The target is a Streptomyces protein of peptidase inhibitor family I36, with the sequence: ALVAAALGLVMLQDAPSAEAAQGYERCPIGHACFFSERDGQGEMCGWYDDEEDWQKGIIVCDWGRDSAPRSAVNNGYQGDPLDDVQYYRGAAYEEPLGCLQSNEARNLSPVAVRSLKWLPDC

The starting binder is a nanobody of 122 residues: QVQLVESGGGLVQAGGSLRLSCAASGRPISEYDTGWFRQAPGKERDIVAAIERVGGFTYYADSVKGRFTISRDNAKNTVYLQMNSLKPEDTAVYYCNAEKRGRGSDSTEDSWGQGTQVTVSS

Backbone model:
């Protein structure tokens, strides 16, 4: 979030660039999305529900077989009971890597991600 | 438990079109992620296209992008696969699958239709 402070030092999180904001806008409401490039760029995979294995089932992340995601956004509904998302290196929620709070977007270390789970809090 | 019945398969010449239907009963199809898989003789069953229950987010295998379109009609409780520019390589039994996931500790529910044969002649 931004605070319009006329004179003070901006100690708030910087707003994303216009390019990054446009990249992240591709993530449908209610989803957490991961991108093959930084700043919401490149190929996208999105998840509305828990996903035990990005490479199995109906909703898969095909590019994720060969590439680590480089950015992510949690565009989940604010106020849902489970609105934060923890992501994992392994399938079946093994080896936690990080957690995105509601409305959080950030660049990621280039480590493979294989599963994710929605949580009430990070 | 949702029950699924595929229809619309048949014999078609290369370059032709078919529309497959997956009629659901017992439960609203809107509760499920749904997708089309196909299996050619001697091959694994592979995902072709998927549509999420929420928001209508879609996924397509690279081999069908631009030629196939998945869609859903919640009022008719039916998911469709429009297949254009068909190739002999598209010959397979096509299966509809409905998968119900969730957030937290929900069980995954998974139902398959019986399949419909698509044969593309040269």
């Amino acid at each position: 979030a931004l605070v319009a402070a006329a004179l003070g030092l901006v100690m708030l999180q910087d707003a994303p660039s216009a390019e990054a904001a446009q990249g992240y806008e591709r993530c449908p409401i209610g989803h957490a999305c991961f991108f093959s490039e930084r700043d919401g760029q490149g190929e996208m995979c999105g998840w509305y529900d828990d996903e035990e294995d990005w490479q199995k089932g109906i909703i898969v992340c095909d590019w994720g077989r060969d590439s680590a995601p480089r950015s992510a956004v949690n565009n989940g509904y604010q106020g849902d009971p489970l609105d934060d998302v923890q992501y994992y290196r392994g399938a079946a929620y093994e080896e936690p890597l990080g957690c995105l709070q509601s409305n959080e977007a950030r660049n990621l270390s280039p480590v493979a991600v294989r599963s994710l789970k929605w949580l009430p809090d990070c | 438990q949702v029950q699924l019945v595929e229809s619309g398969g048949g014999l078609v010449q290369a370059g032709g079109s078919l529309r497959l239907s997956c009629a659901a009963s017992g439960r609203p199809i809107s509760e499920y992620d749904t997708g089309w898989f196909r299996q050619a003789p001697g091959k694994e069953r592979d995902i072709v296209a998927a549509i999420e229950r929420v928001g209508g987010f879609t996924y397509y295998a690279d081999s069908v992008k631009g030629r196939f379109t998945i869609s859903r009609d919640n009022a008719k409780n039916t998911v469709y696969l429009q297949m254009n520019s068909l190739k002999p390589e598209d010959t397979a039994v096509y299966y509809c699958n409905a998968e119900k996931r969730g957030r937290g500790s929900d069980s995954t529910e998974d139902s398959w239709g019986q399949g419909t044969q698509v044969t593309v002649s040269s």

Both chains are numbered sequentially, without an antibody numbering scheme. The site combines target strand residues M44–G46 and W118 with several loops, which supply an acidic stretch (D49–E52, after Y48), a hydrophobic patch (I58–V60), and P28, G30, H31, D80 and L82. The binder approaches it mainly through CDR2 and CDR3. All structures and binding effects described here are computed, and however plausible, none has been measured.

Substitutions are always in the binder. Each variant is built on and compared with the reference, the best design up to that point, which is initially the starting nanobody.

As a variant of the reference, E52T+G102H is predicted to be a weaker binder. In CDR2, E52 hydrogen-bonds to target H31, whereas threonine keeps only the packing on target I59. In CDR3, histidine loses the backbone hydrogen bond between G102 and target D50, and R101 no longer rests on target D49. Either substitution could be responsible.

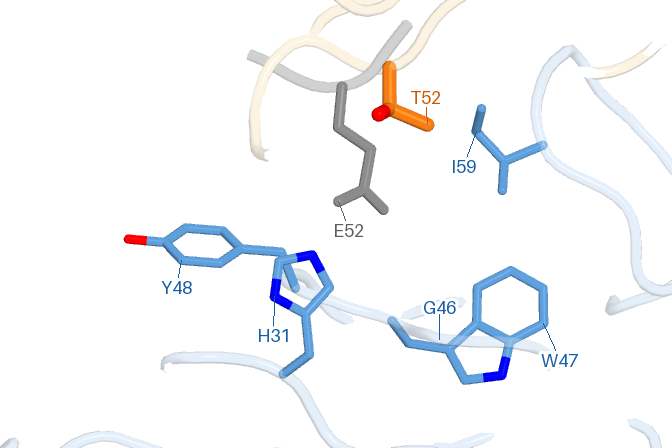
E52T near target H31, Y48 and I59, with the old side chain gray, the new one orange and target residues blue. Throughout, dashed lines are the polar contacts of just the one model drawn; the description keeps to bonds found in a majority of the models.

After E52F+R101D, the binder shows a large loss in predicted affinity and cannot be placed reliably on the target. Phenylalanine cannot reproduce the hydrogen bond to target H31. Aspartate replaces the salt bridge between R101 and target E51 with a negative charge that the acidic loop would probably repel.

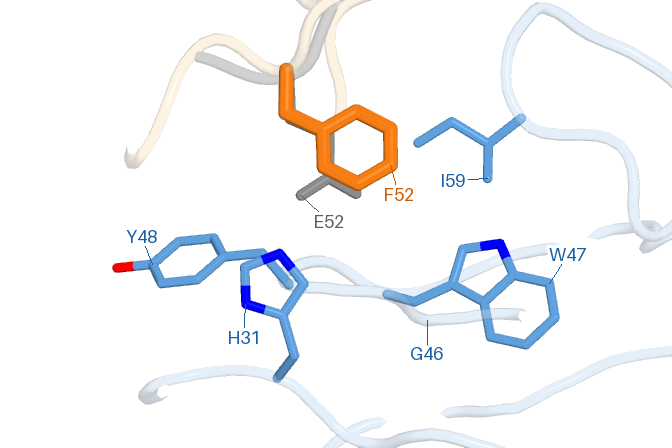
E52F with target H31, Y48 and I59.

With G102S+R103E, the binder is expected to bind more weakly than the reference. R103 forms a salt bridge with target D80, hydrogen-bonds to the backbone of target G30, Y48 and L82, and lies against target L82 and W118. Glutamate reverses its charge and cannot donate those bonds. The pose shifts, and neither new residue keeps a stable contact.

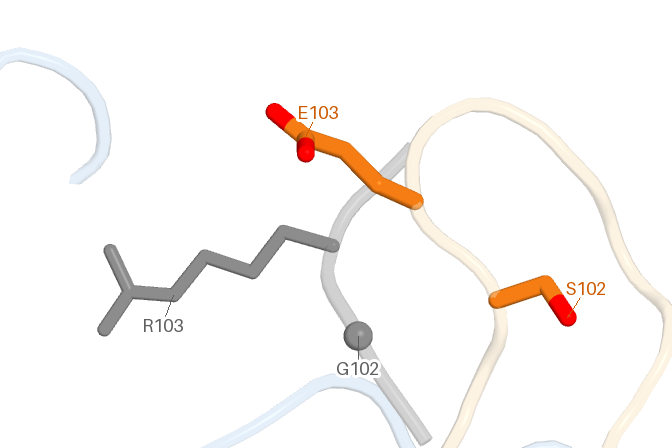
R103E and G102S, with the old binder laid onto the new pose and no target residue near enough to draw.

The variant E99W+R103Q is modelled as a far weaker binder, with no dependable pose. Tryptophan adds considerable bulk where CDR3 residue E99 lies against target I58, and glutamine lacks the charge that pairs R103 with target D80. Their separate costs are unknown.

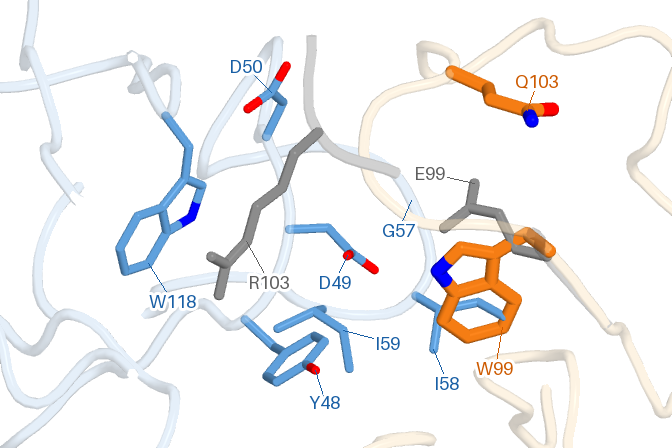
R103Q and E99W laid onto the earlier pose, among target Y48, D49, D50, I58 and W118.

After D33N, predicted affinity is about level with the reference. The amide removes a CDR1 negative charge beside target D49 and settles against target I58 and I59, but binder E52 loses its packing on target I59. Relieving the apparent repulsion brings no clear benefit here, and the reference is unchanged.

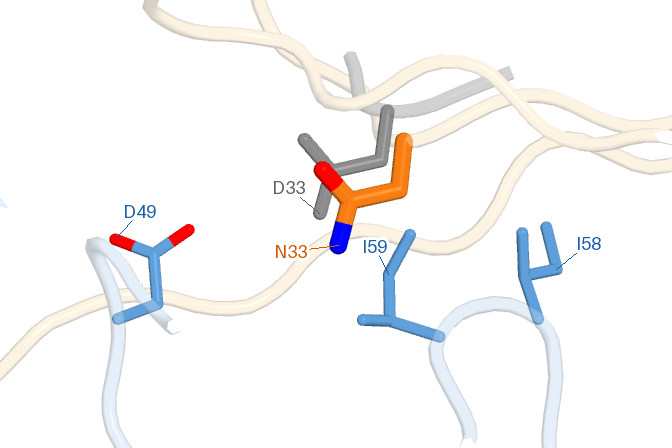
D33N beside target D49, I58 and I59.

With E52D+R103L, the binder is computed to bind about as strongly as the reference, which again stays. Aspartate preserves the contacts with target H31 and I59, while leucine holds none of the partners of R103. The arginine is therefore not indispensable in this model, although one substitution may be compensating for the other.

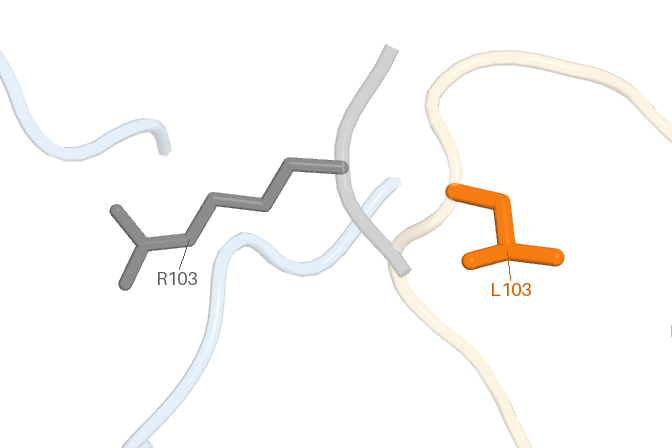
R103L, with the old binder laid onto the new pose and no target residue within drawing range.

As a variant of the reference, D33E+G102S is a weaker binder by prediction. Glutamate reaches target I58 and I59 but still holds a negative charge near target D49. Serine retains the backbone bond to target D50, yet binder R103 loses its salt bridge with target D80, and binder E52 its packing on target I59. These indirect losses may account for the decline.

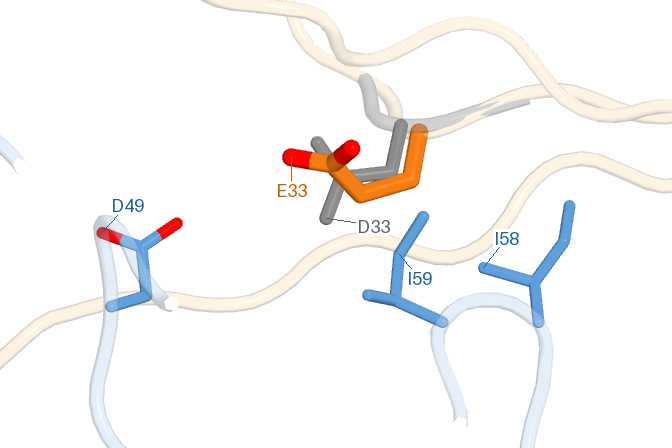
D33E next to target D49, I58 and I59.

After G35S+R103Q, computed affinity falls far below the reference, and no convincing complex emerges. G35 in CDR1 only grazes target I58, and there may be little room for a side chain. Glutamine again removes the charge at 103, so the loss cannot be assigned to serine alone.

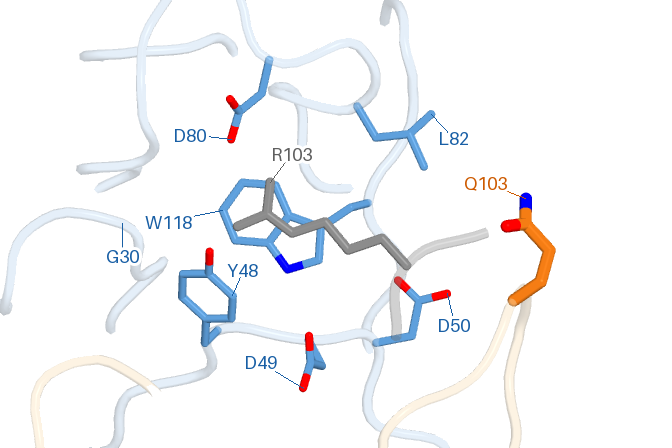
R103Q laid onto the earlier pose, with target G30, Y48, D80, L82 and W118.

With F57W, the binder is predicted to bind about as strongly as the reference. The larger CDR2 ring keeps target P28 and M44 and extends to target G46. This surface evidently accommodates either aromatic residue, but the substitution is not retained.

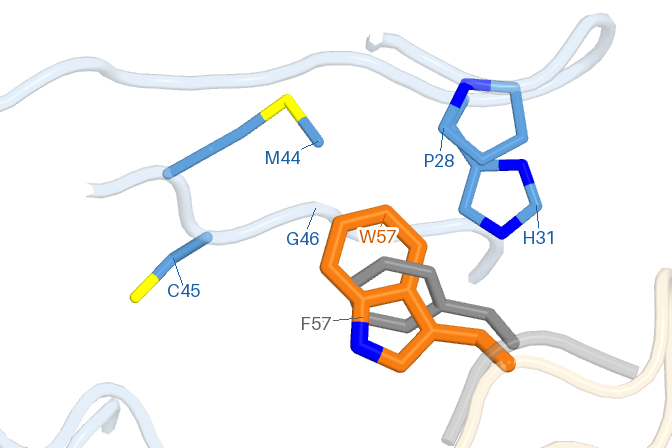
F57W against target P28, M44 and G46.

The variant D33P+G104R is expected to be a much weaker binder, and its placement is uncertain. Proline constrains the CDR1 backbone, while arginine replaces a CDR3 glycine whose backbone hydrogen-bonds to target D50. A positive charge might seem suited to this acidic region, but either substitution could distort its loop.

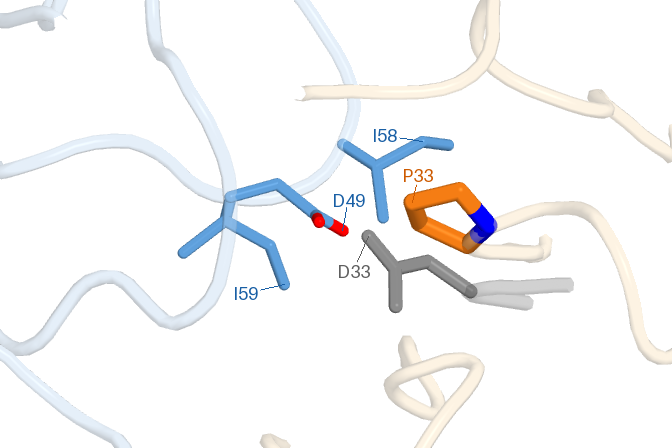
D33P with target D49, I58 and I59.

After E52D alone, the binder shows a predicted gain in affinity and becomes the reference. The shorter acid keeps its hydrogen bond to target H31 and its packing on target I59. New contacts appear nearby: binder I47 meets target I58, binder R53 packs on target D49, and binder F57 reaches target C45. Shortening the side chain may let CDR2 sit closer. The result also suggests that R103L cancelled this gain in the earlier pair.

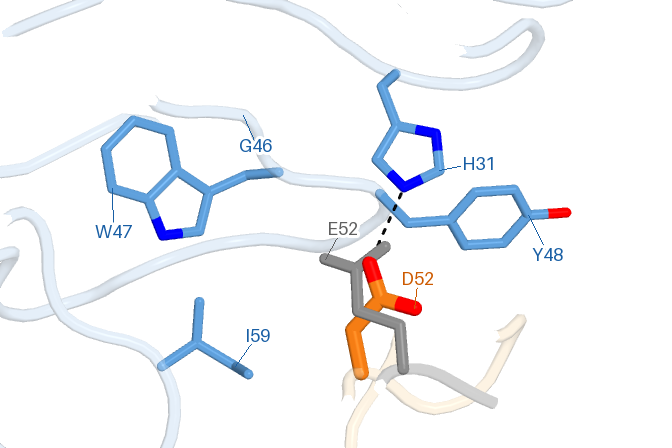
E52D near target H31, Y48 and I59.

With G56R+G104I, the binder is modelled to bind more weakly than the new reference. Arginine in CDR2 gains packing on target P28 and M44 but brings its charge close to target R26. Isoleucine loses the backbone bond to target D50 and merely brushes target L82. Binder V54 also moves from target Y48 toward target P28 and H31, so the added packing comes with a rearranged interface.

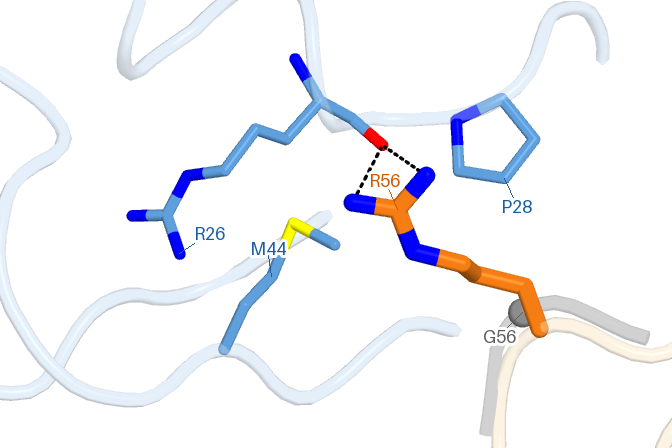
G56R with target R26, P28 and M44, the old binder laid onto the new pose.

As a variant of the reference, D33N+Y59E is predicted to be a stronger binder, and both substitutions are carried forward. Asparagine keeps the packing on target I58 and I59 without a like charge beside target D49, and binder E99 gains contact with target G57. In CDR2, glutamate gives up the packing of Y59 on target V60 and finds no lasting partner. Since D33N alone was neutral on the starting design, the gain may depend on Y59E or on the presence of D52; the contacts do not settle which.

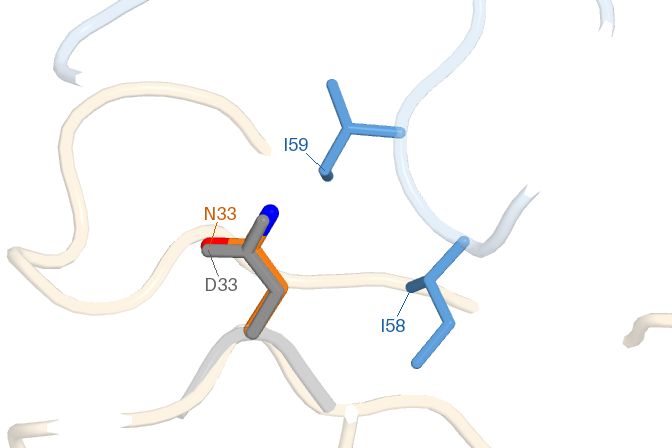
D33N against target I58 and I59.

After G56S+S105E, the binder shows a loss in computed affinity. Serine at 56 packs on target P28, but binder F57 loses target C33. Glutamate at 105 makes no stable contact and adds negative charge to CDR3, where binder E99 now lies close to target E51. Repulsion from the acidic loop is a plausible contributor.

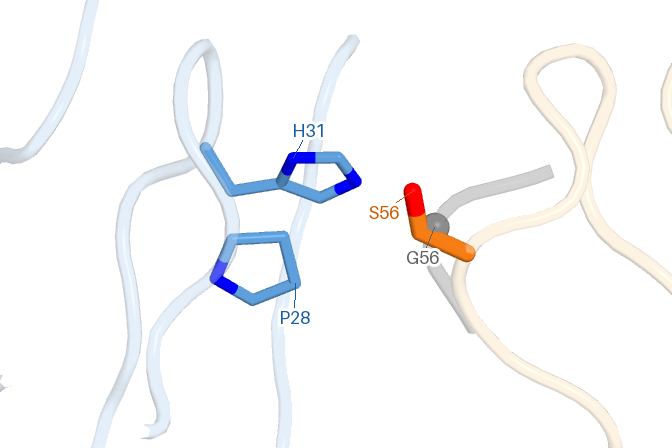
G56S beside target P28 and H31.

With F57W+A98I, the binder is expected to bind more strongly than the reference and replaces it. Tryptophan keeps target P28 and M44–G46, trading target H31 and C33 for target I59. Isoleucine in CDR3, like the alanine before it, scarcely reaches target I58, so any benefit from it is probably indirect. F57W alone was neutral on the starting design, and neither substitution can take sole credit.

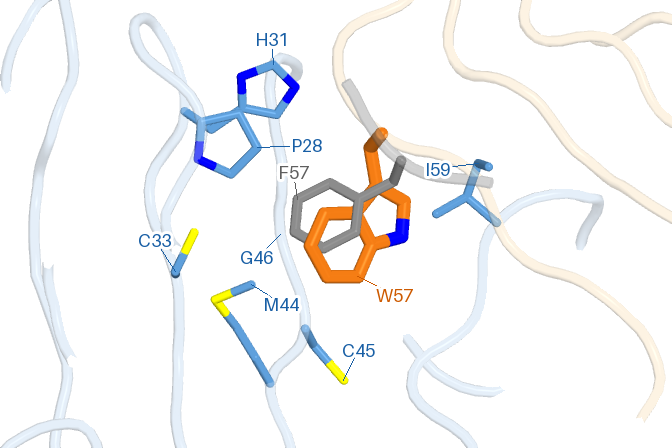
F57W with target P28, H31, C33, M44–G46 and I59.

The variant G35D+R53T is a far weaker binder in the model, which finds no reliable pose. Threonine removes the CDR2 salt bridge to target D49 and the long side chain that lies on target Y48. Aspartate introduces bulk and charge near hydrophobic target I58. Both are plausibly harmful.

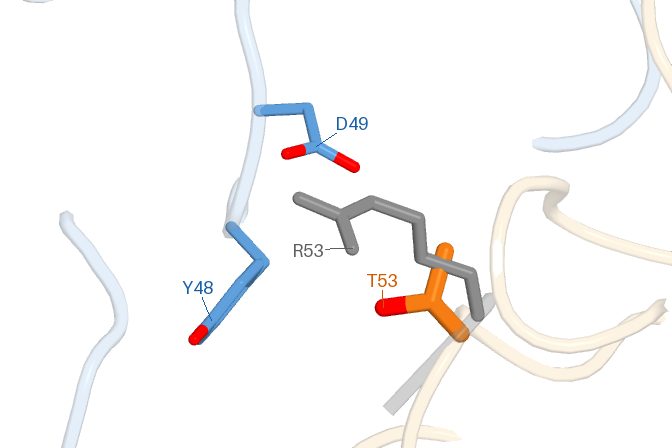
R53T laid onto the earlier pose, with target Y48 and D49.

After G35L+V54S, predicted affinity drops sharply, and the binding mode is again unresolved. Serine replaces the hydrophobic valine that rests on target Y48, while leucine may crowd position 35. Polar, acidic and hydrophobic replacements of G35 all accompany large losses, consistent with a lack of space, although none is tested alone.

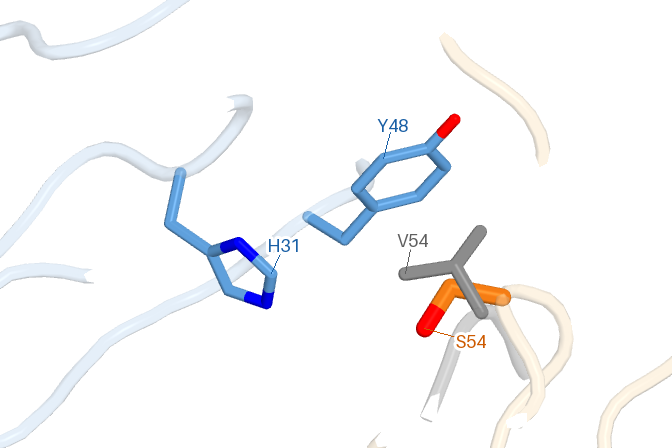
V54S near target H31 and Y48.

The best design overall is D33N+E52D+F57W+Y59E+A98I. It has a confidently modelled interface and is predicted to bind far more strongly than the starting nanobody. Its sequence is: QVQLVESGGGLVQAGGSLRLSCAASGRPISEYNTGWFRQAPGKERDIVAAIDRVGGWTEYADSVKGRFTISRDNAKNTVYLQMNSLKPEDTAVYYCNIEKRGRGSDSTEDSWGQGTQVTVSS

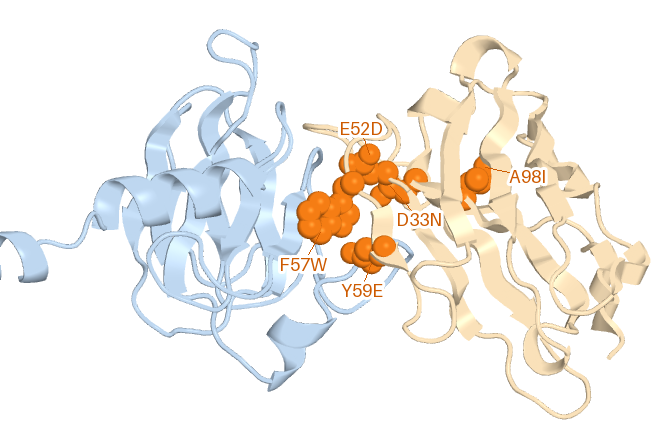
The final complex, with the target pale blue, the binder pale orange and the side chains that differ from the start as orange spheres.

The predictions favor a binder that answers the target's acidic residues with positive charge: R53 for target D49, R101 for target E51, and R103 for target D80 and the surrounding backbone. They favor a short acid at binder position 52 for target H31, the only gain traced to a single substitution. Packing comes from an aromatic ring at 57 over target P28 and M44–G46, from V54 on target Y48, and from N33, A50, N97 and E99 around target I58. Binder E59, which touches target I59 in the final model, and I98 belong to favorable pairs, but their own contributions are unresolved.

The predictions also favor keeping binder glycines 35, 56, 102 and 104, the latter two bonding to target D50 through their backbone. They argue against losing the hydrogen bond at 52, removing the arginines or adding negative charge to CDR3, with the caution that this evidence comes from paired substitutions.